A protein surface that mixes acidic and basic side chains with nonpolar ones, spread over helices, loops and a strand, sets a binder a hard problem: it must fit the shape while compensating any polar group it takes away from water. The site here is such a surface, on a rhodanese-related sulfurtransferase from Owenweeksia hongkongensis. All structures and binding effects below are computed, and none is measured.

Target sequence: MFRLTKNKITLKIYNMKKLVYLMFPMLVFMASCGAQSTGDKDVTVAEAREMIKDDKVVIIDVRTPEEYEKGHLEGATLINFFGDDFDQKIAELPKDQEYLVYCHSGNRSGKAVKKMEEAGFTNTHNMTGGWSSWSAEVESKK

Starting nanobody (VHH) sequence: QVQLQESGGGLVQPGGSLRLSCAASGTISRLDFMGWYRQAPGKERELVASILSIRYVYYAESVEGRFTISRDNVKNTLYLQMNSLKPEDTAMYYCRDLNYNSWGQGTQVTVSS

The two are predicted to dock like this:
Amino acid sequence: MFRLTKNKITLKIYNMKKLVYLMFPMLVFMASCGAQSTGDKDVTVAEAREMIKDDKVVIIDVRTPEEYEKGHLEGATLINFFGDDFDQKIAELPKDQEYLVYCHSGNRSGKAVKKMEEAGFTNTHNMTGGWSSWSAEVESKK
Amino acid sequence: QVQLQESGGGLVQPGGSLRLSCAASGTISRLDFMGWYRQAPGKERELVASILSIRYVYYAESVEGRFTISRDNVKNTLYLQMNSLKPEDTAMYYCRDLNYNSWGQGTQVTVSS
């Protein structure tokens, strides 16, 4: 009788199963996000602010070290897009994590996201407007 | 430029524990985007654990739940606490700072009875 404890734990896991019903109908719900671009590659500063409230989002600053030292998003990791080791550093990142990538204006980070997608990353977002828009928003709230 | 110096390696029995230290000096250290790598004899160097950003820590599957990476910003030191060590964990362990593409000299961890 007490040897059945393993089966009880297994039964608890079974009660959470809805896997089989997760078919293609969920694509219909994606139609309700008509303001968003397909693939969720680009985000605005406002969207990025909401995104990074989740501490599982990895923030990548692809600017130069000099730009980073002058100010950056809190918790951002610097990977200089023009550095000789950019591709190597990107290759060392887990590819299925969620990334928010930014630069000064969105141009370098747009190119960075493209390289990351080509390297097999599946959940990357370019913050359009970059640090320039982010820092201007902070100043305007004063 | 960053100088990295590892310490804390040694010989330990299976099931034992070790704590590796990586002292960073010589430049402004962020202690993020730093990690621990290892290389066993005849194998390629592999990532073991790293601090990626904002509070996110990555662990290789082979060490998850057994190893803990941490930092001390006052001592400018990165740590790797290794528990429940196995013979398969035997390797030279390296600290790396990807911000400056710097490596330490390595510290040997040997797990054997």

Residues are numbered sequentially along each chain, not by an antibody scheme. Each candidate is compared with the baseline, the best design so far.

## Candidate 1: position 98

The starting nanobody has no reliable placement on the target, so Leu98, in its CDR3 loop, has no assignable contacts. Is lysine in place of Leu98 favourable for binding?

Prediction: No, it is unfavourable. Lysine puts a positive charge where there was a hydrocarbon, but the complex remains too uncertain to show why that hurts. Leu98 stays.

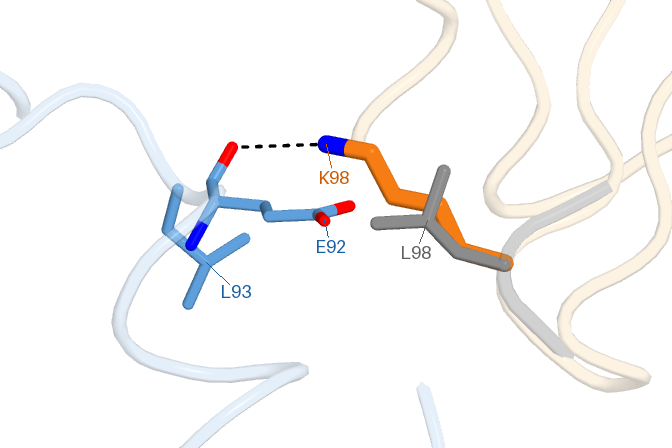
Lysine (orange) in place of binder Leu98 (gray), with target Glu92 and Leu93 (blue) and the old binder overlaid on the new pose. Each close-up shows one of several predicted models, with close polar atoms joined by dashes; only those that persist from model to model count as bonds in the text.

## Candidate 2: position 98

Binder Leu98 still has no known partner. True or false: isoleucine in place of Leu98 changes binding very little.

Prediction: True. The two isomers share size and nonpolar character, which may explain the tie, though neither gives a dependable pose. The baseline is unchanged.

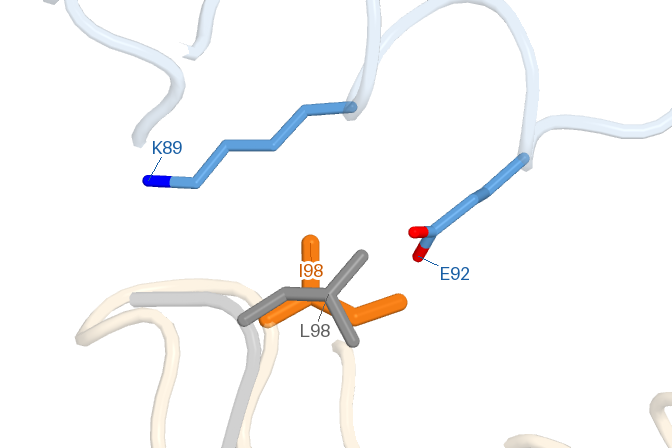
Isoleucine in place of binder Leu98, with target Lys89 and Glu92.

## Candidate 3: positions 33 and 58

This candidate has arginine in place of Phe33 in CDR1 and leucine in place of Tyr58 in CDR2. What the old residues touch is unknown. True or false: it binds less tightly than the baseline.

Prediction: True, modelled binding is weaker, and the placement is still unsettled. Losing two aromatic rings could remove useful packing surface, but neither substitution can be blamed separately. Both are dropped.

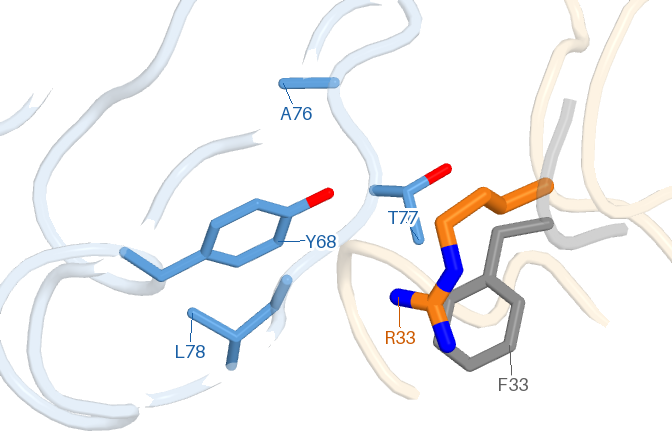
Arginine in place of binder Phe33, with target Tyr68, Ala76, Thr77 and Leu78 and the old binder overlaid on the new pose.

## Candidate 4: position 52

Leu52 lies in CDR2, its contacts undetermined. Is serine in place of Leu52 enhancing, neutral or detrimental for affinity?

Prediction: Detrimental. Small, polar serine offers less nonpolar surface to bury, a plausible cost that no trustworthy pose confirms. Leucine is retained.

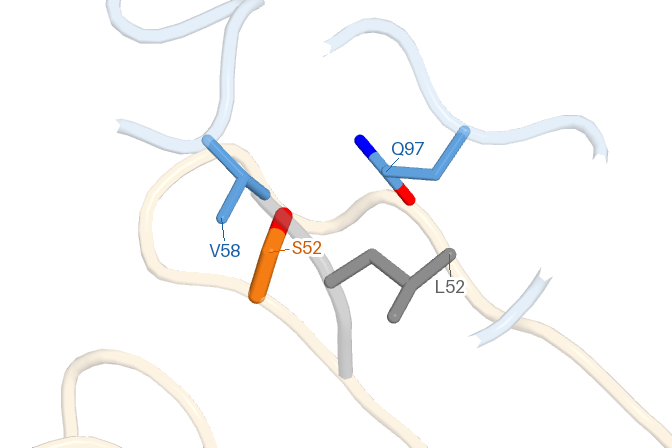
Serine in place of binder Leu52, with target Val58 and Gln97 and the old binder overlaid on the new pose.

## Candidate 5: position 54

Ile54, also in CDR2, has no established contacts either. What is the verdict on valine in place of Ile54?

Prediction: Neutral, with computed binding about the same. The placement remains doubtful, but valine keeps the branched, nonpolar character, which may suffice here. The baseline keeps isoleucine.

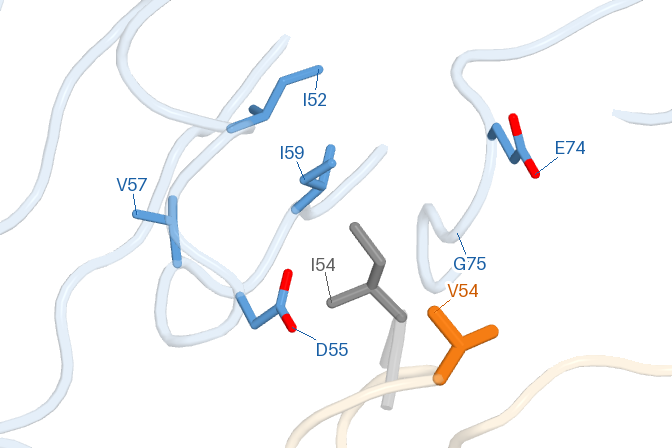
Valine in place of binder Ile54, with target residues including Asp55, Val57, Glu74 and Gly75.

## Candidate 6: position 53

No target partner can be named for Ser53 of CDR2. Would glycine in place of Ser53 be a favourable change?

Prediction: Neutral, neither helpful nor harmful. Glycine removes a hydroxyl and loosens the backbone without settling the pose, suggesting that the serine side chain contributes little in this design. The substitution is not kept.

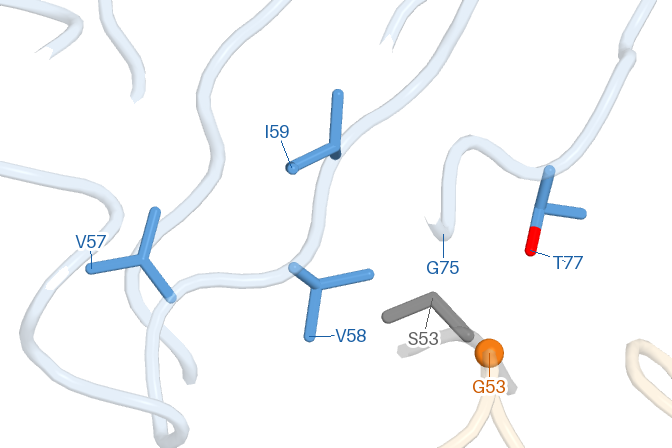
Glycine in place of binder Ser53, with target Val57, Val58, Ile59, Gly75 and Thr77.

## Candidate 7: position 99

The contacts of Asn99 in CDR3 are likewise undefined. True or false: glutamate in place of Asn99 makes little difference to binding.

Prediction: False; modelled binding deteriorates. A neutral amide becomes a longer, negatively charged side chain, and without a credible pose either length or charge could be responsible. Asn99 stays.

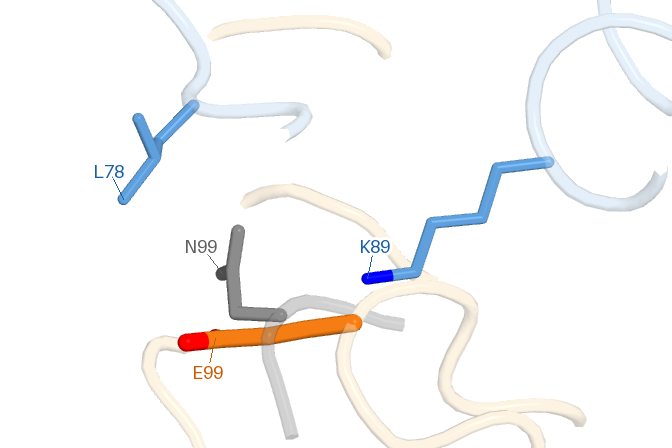
Glutamate in place of binder Asn99, with target Leu78 and Lys89.

## Candidate 8: position 98

Binder Leu98 remains without assigned contacts. True or false: with arginine in place of Leu98, the nanobody binds less tightly than the baseline.

Prediction: True, weaker binding is expected, and arginine is discarded. No firm placement emerges. Since lysine also loses while isoleucine ties, this position appears to prefer a nonpolar side chain to a long, positive one.

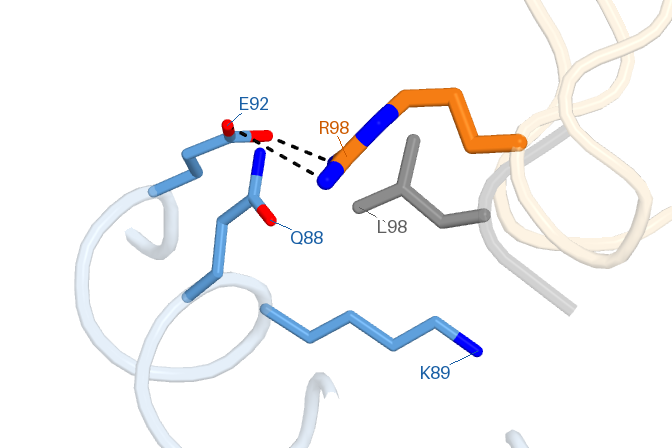
Arginine in place of binder Leu98, with target Gln88, Lys89 and Glu92.

## Candidate 9: positions 99 and 101

Two CDR3 residues with unknown partners change together: glutamate in place of Asn99 and serine in place of Asn101. Is the effect on affinity enhancing, neutral or detrimental?

Prediction: Detrimental, again with an uncertain pose. Glutamate is already unfavourable alone, so it may account for the loss, and serine evidently does not rescue it. Both asparagines remain.

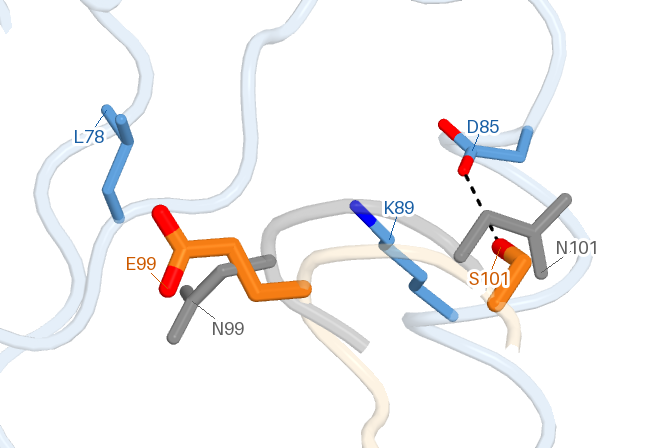
Glutamate in place of binder Asn99 and serine in place of Asn101, with target Leu78, Asp85 and Lys89.

## Candidate 10: positions 56 and 96

Neither Tyr56 in CDR2 nor Arg96 in CDR3 has dependable contacts. What is the verdict on histidine in place of Tyr56 together with lysine in place of Arg96?

Prediction: Favourable. Computed binding improves, and the nanobody now has a placement reliable enough to interpret. Binder His56 hydrogen-bonds to the backbone of target Asp55 and rests against target Lys56 and Val58. Binder Lys96 forms a salt bridge with Glu92 on a target helix.

The smaller histidine ring may fit better beside the target loop, and lysine may present its charge to the carboxylate more easily than arginine does. Either or both could supply the gain, since they arrive together. This candidate becomes the baseline.

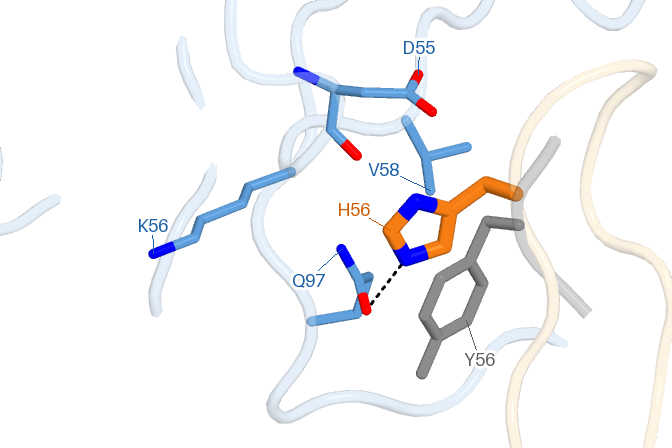
Histidine in place of binder Tyr56, with target Asp55, Lys56, Val58 and Gln97.

## Candidate 11: position 98

In the new baseline, binder Leu98 lies against target Glu92. Is isoleucine in place of Leu98 favourable here?

Prediction: Yes, favourable. Ile98 touches target Lys89 as well as Glu92. Both charged residues have hydrocarbon stems, and branching closer to the backbone may fit them better. The same substitution is neutral in the starting design, so its value appears to depend on the rest of the interface. Ile98 is carried forward.

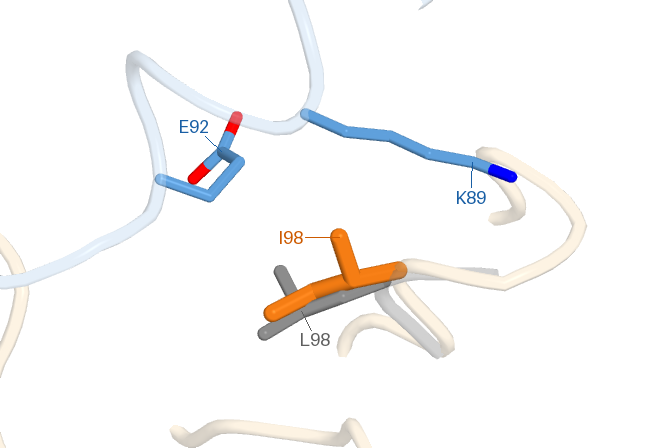
Isoleucine in place of binder Leu98, with target Lys89 and Glu92.

## Candidate 12: position 99

Binder Asn99 now hydrogen-bonds through its backbone to target Lys89. True or false: proline in place of Asn99 changes binding very little.

Prediction: False; modelled binding deteriorates sharply, and the nanobody no longer has a reliable placement. Proline lacks a backbone amide hydrogen and restricts the shape of the chain, so it probably disturbs the loop conformation that supports this bond. Asn99 is retained.

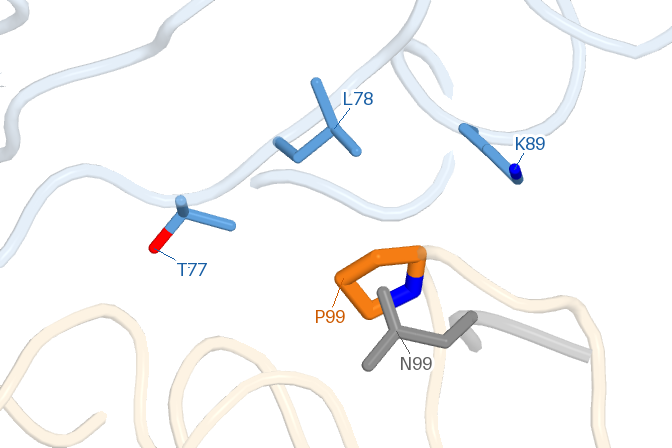
Proline in place of binder Asn99, with target Thr77, Leu78 and Lys89.

## Candidate 13: positions 54 and 58

In CDR2, Ile54 sits against target Gly75 and Tyr58 against target Pro94. True or false: glycine in place of Ile54, with histidine in place of Tyr58, gives weaker binding than the baseline.

Prediction: True, it is expected to bind less tightly. His58 still meets target Pro94, but Gly54 makes no lasting contact, and the nanobody shifts. Binder Leu52 loses its backbone hydrogen bond to target Thr77, and binder Ile98 leaves target Glu92. In the framework, Tyr37 bonds to the backbone of Glu92 instead of its side chain, and Leu47 reaches Pro94.

Glycine may remove a support and make CDR2 too flexible, although this pair alone cannot establish that. Neither substitution is adopted.

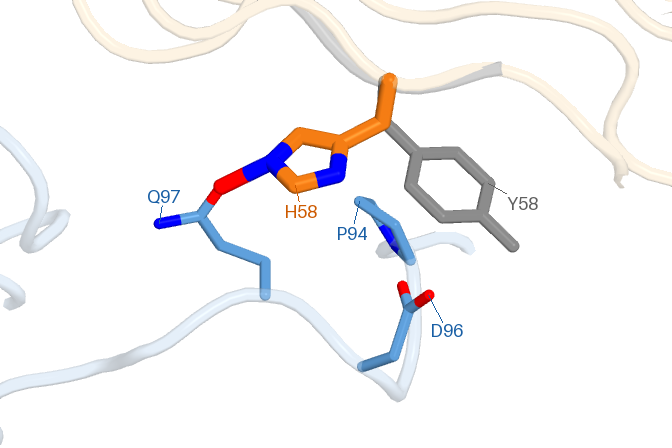
Histidine in place of binder Tyr58, with target Pro94, Asp96 and Gln97 and the old binder overlaid on the new pose.

## Candidate 14: positions 52 and 58

Binder Leu52 touches target Val58 and Pro94, and its backbone hydrogen-bonds to target Thr77. Binder Tyr58 also touches Pro94. Classify phenylalanine in place of Leu52, plus histidine in place of Tyr58: enhancing, neutral or detrimental?

Prediction: Neutral. Phe52 keeps leucine's contacts and adds target Leu93 and Gln97, while His58 stays on Pro94. Binder Phe33 gains packing against target Lys89 and Glu92. However, hydrogen bonds disappear between binder His56 and the backbone of target Val57, and between binder Asn101 and target Gln88. Added packing and lost polar contacts may roughly cancel. The baseline stands.

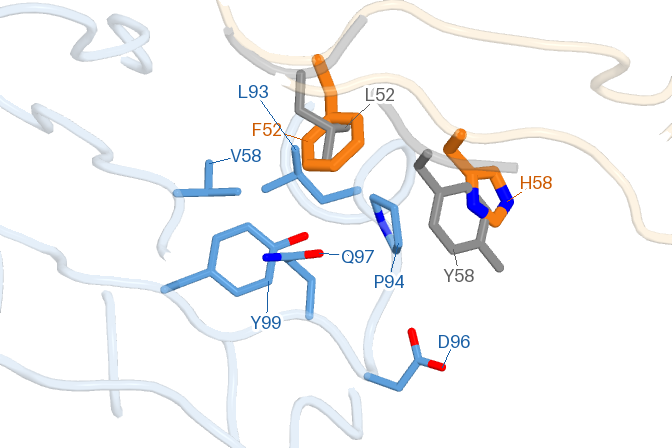
Phenylalanine in place of binder Leu52 and histidine in place of Tyr58, with target residues including Val58, Leu93, Pro94 and Gln97.

## Candidate 15: position 58

Binder Tyr58 still rests on target Pro94. What is the verdict on histidine in place of Tyr58 alone?

Prediction: Favourable, with better computed binding, so His58 joins the baseline. It preserves the Pro94 contact, and binder Phe33 gains contact with target Lys89 and Glu92. Flat rings pack well against proline, and the smaller one may let the nanobody settle closer to the helix.

This result also suggests that Gly54 causes the loss in candidate 13, and that Phe52 offsets the benefit of histidine in candidate 14.

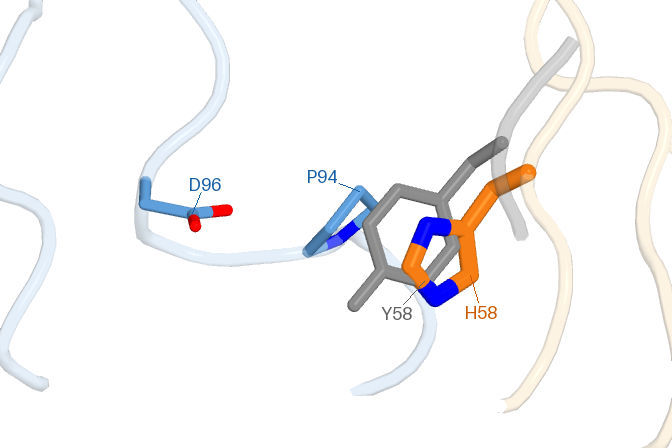
Histidine in place of binder Tyr58, with target Pro94 and Asp96.

## What this target wants

The best design carries His56, His58, Lys96 and Ile98. It is predicted to bind far better than the starting nanobody, though its modelled interface is only moderately certain.

Final sequence: QVQLQESGGGLVQPGGSLRLSCAASGTISRLDFMGWYRQAPGKERELVASILSIRHVHYAESVEGRFTISRDNVKNTLYLQMNSLKPEDTAMYYCKDINYNSWGQGTQVTVSS

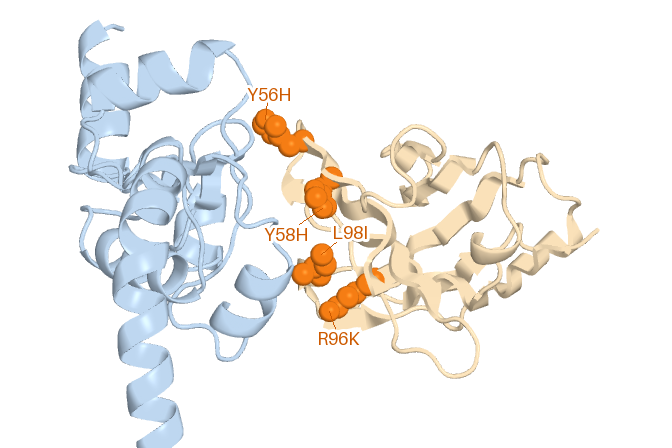
The whole final complex, with the target pale blue, the binder pale orange and side chains that differ from the start as orange spheres.

At the target helix bearing Glu92, the predictions favour polar partners combined with nonpolar packing. Binder Lys96 forms a salt bridge to Glu92, Tyr37 hydrogen-bonds to it, and Ile98 lies against it. The binder's Asn99 backbone bonds to target Lys89, and its Asn101 to target Gln88. The ring of binder Phe33 spans target Thr77, Ile79, Lys89, Glu92 and Leu93.

Along the target's loops and strand, they favour aliphatic residues at binder positions 52 and 54 and compact rings at 56 and 58. Leu52 covers target Val58 and Pro94 while its backbone bonds to Thr77, and Ile54 meets target Gly75. His56 bonds to the backbone of target Asp55, and His58 rests on target Pro94. Binder Arg55, never varied, pairs with Asp55 and bonds to the backbone of target Glu74.

The predictions argue against long positive side chains at binder position 98, serine at 52, and glutamate or especially proline at 99. Glycine at 54 and the joint loss of the rings at 33 and 58 also look costly, though that evidence comes from paired substitutions.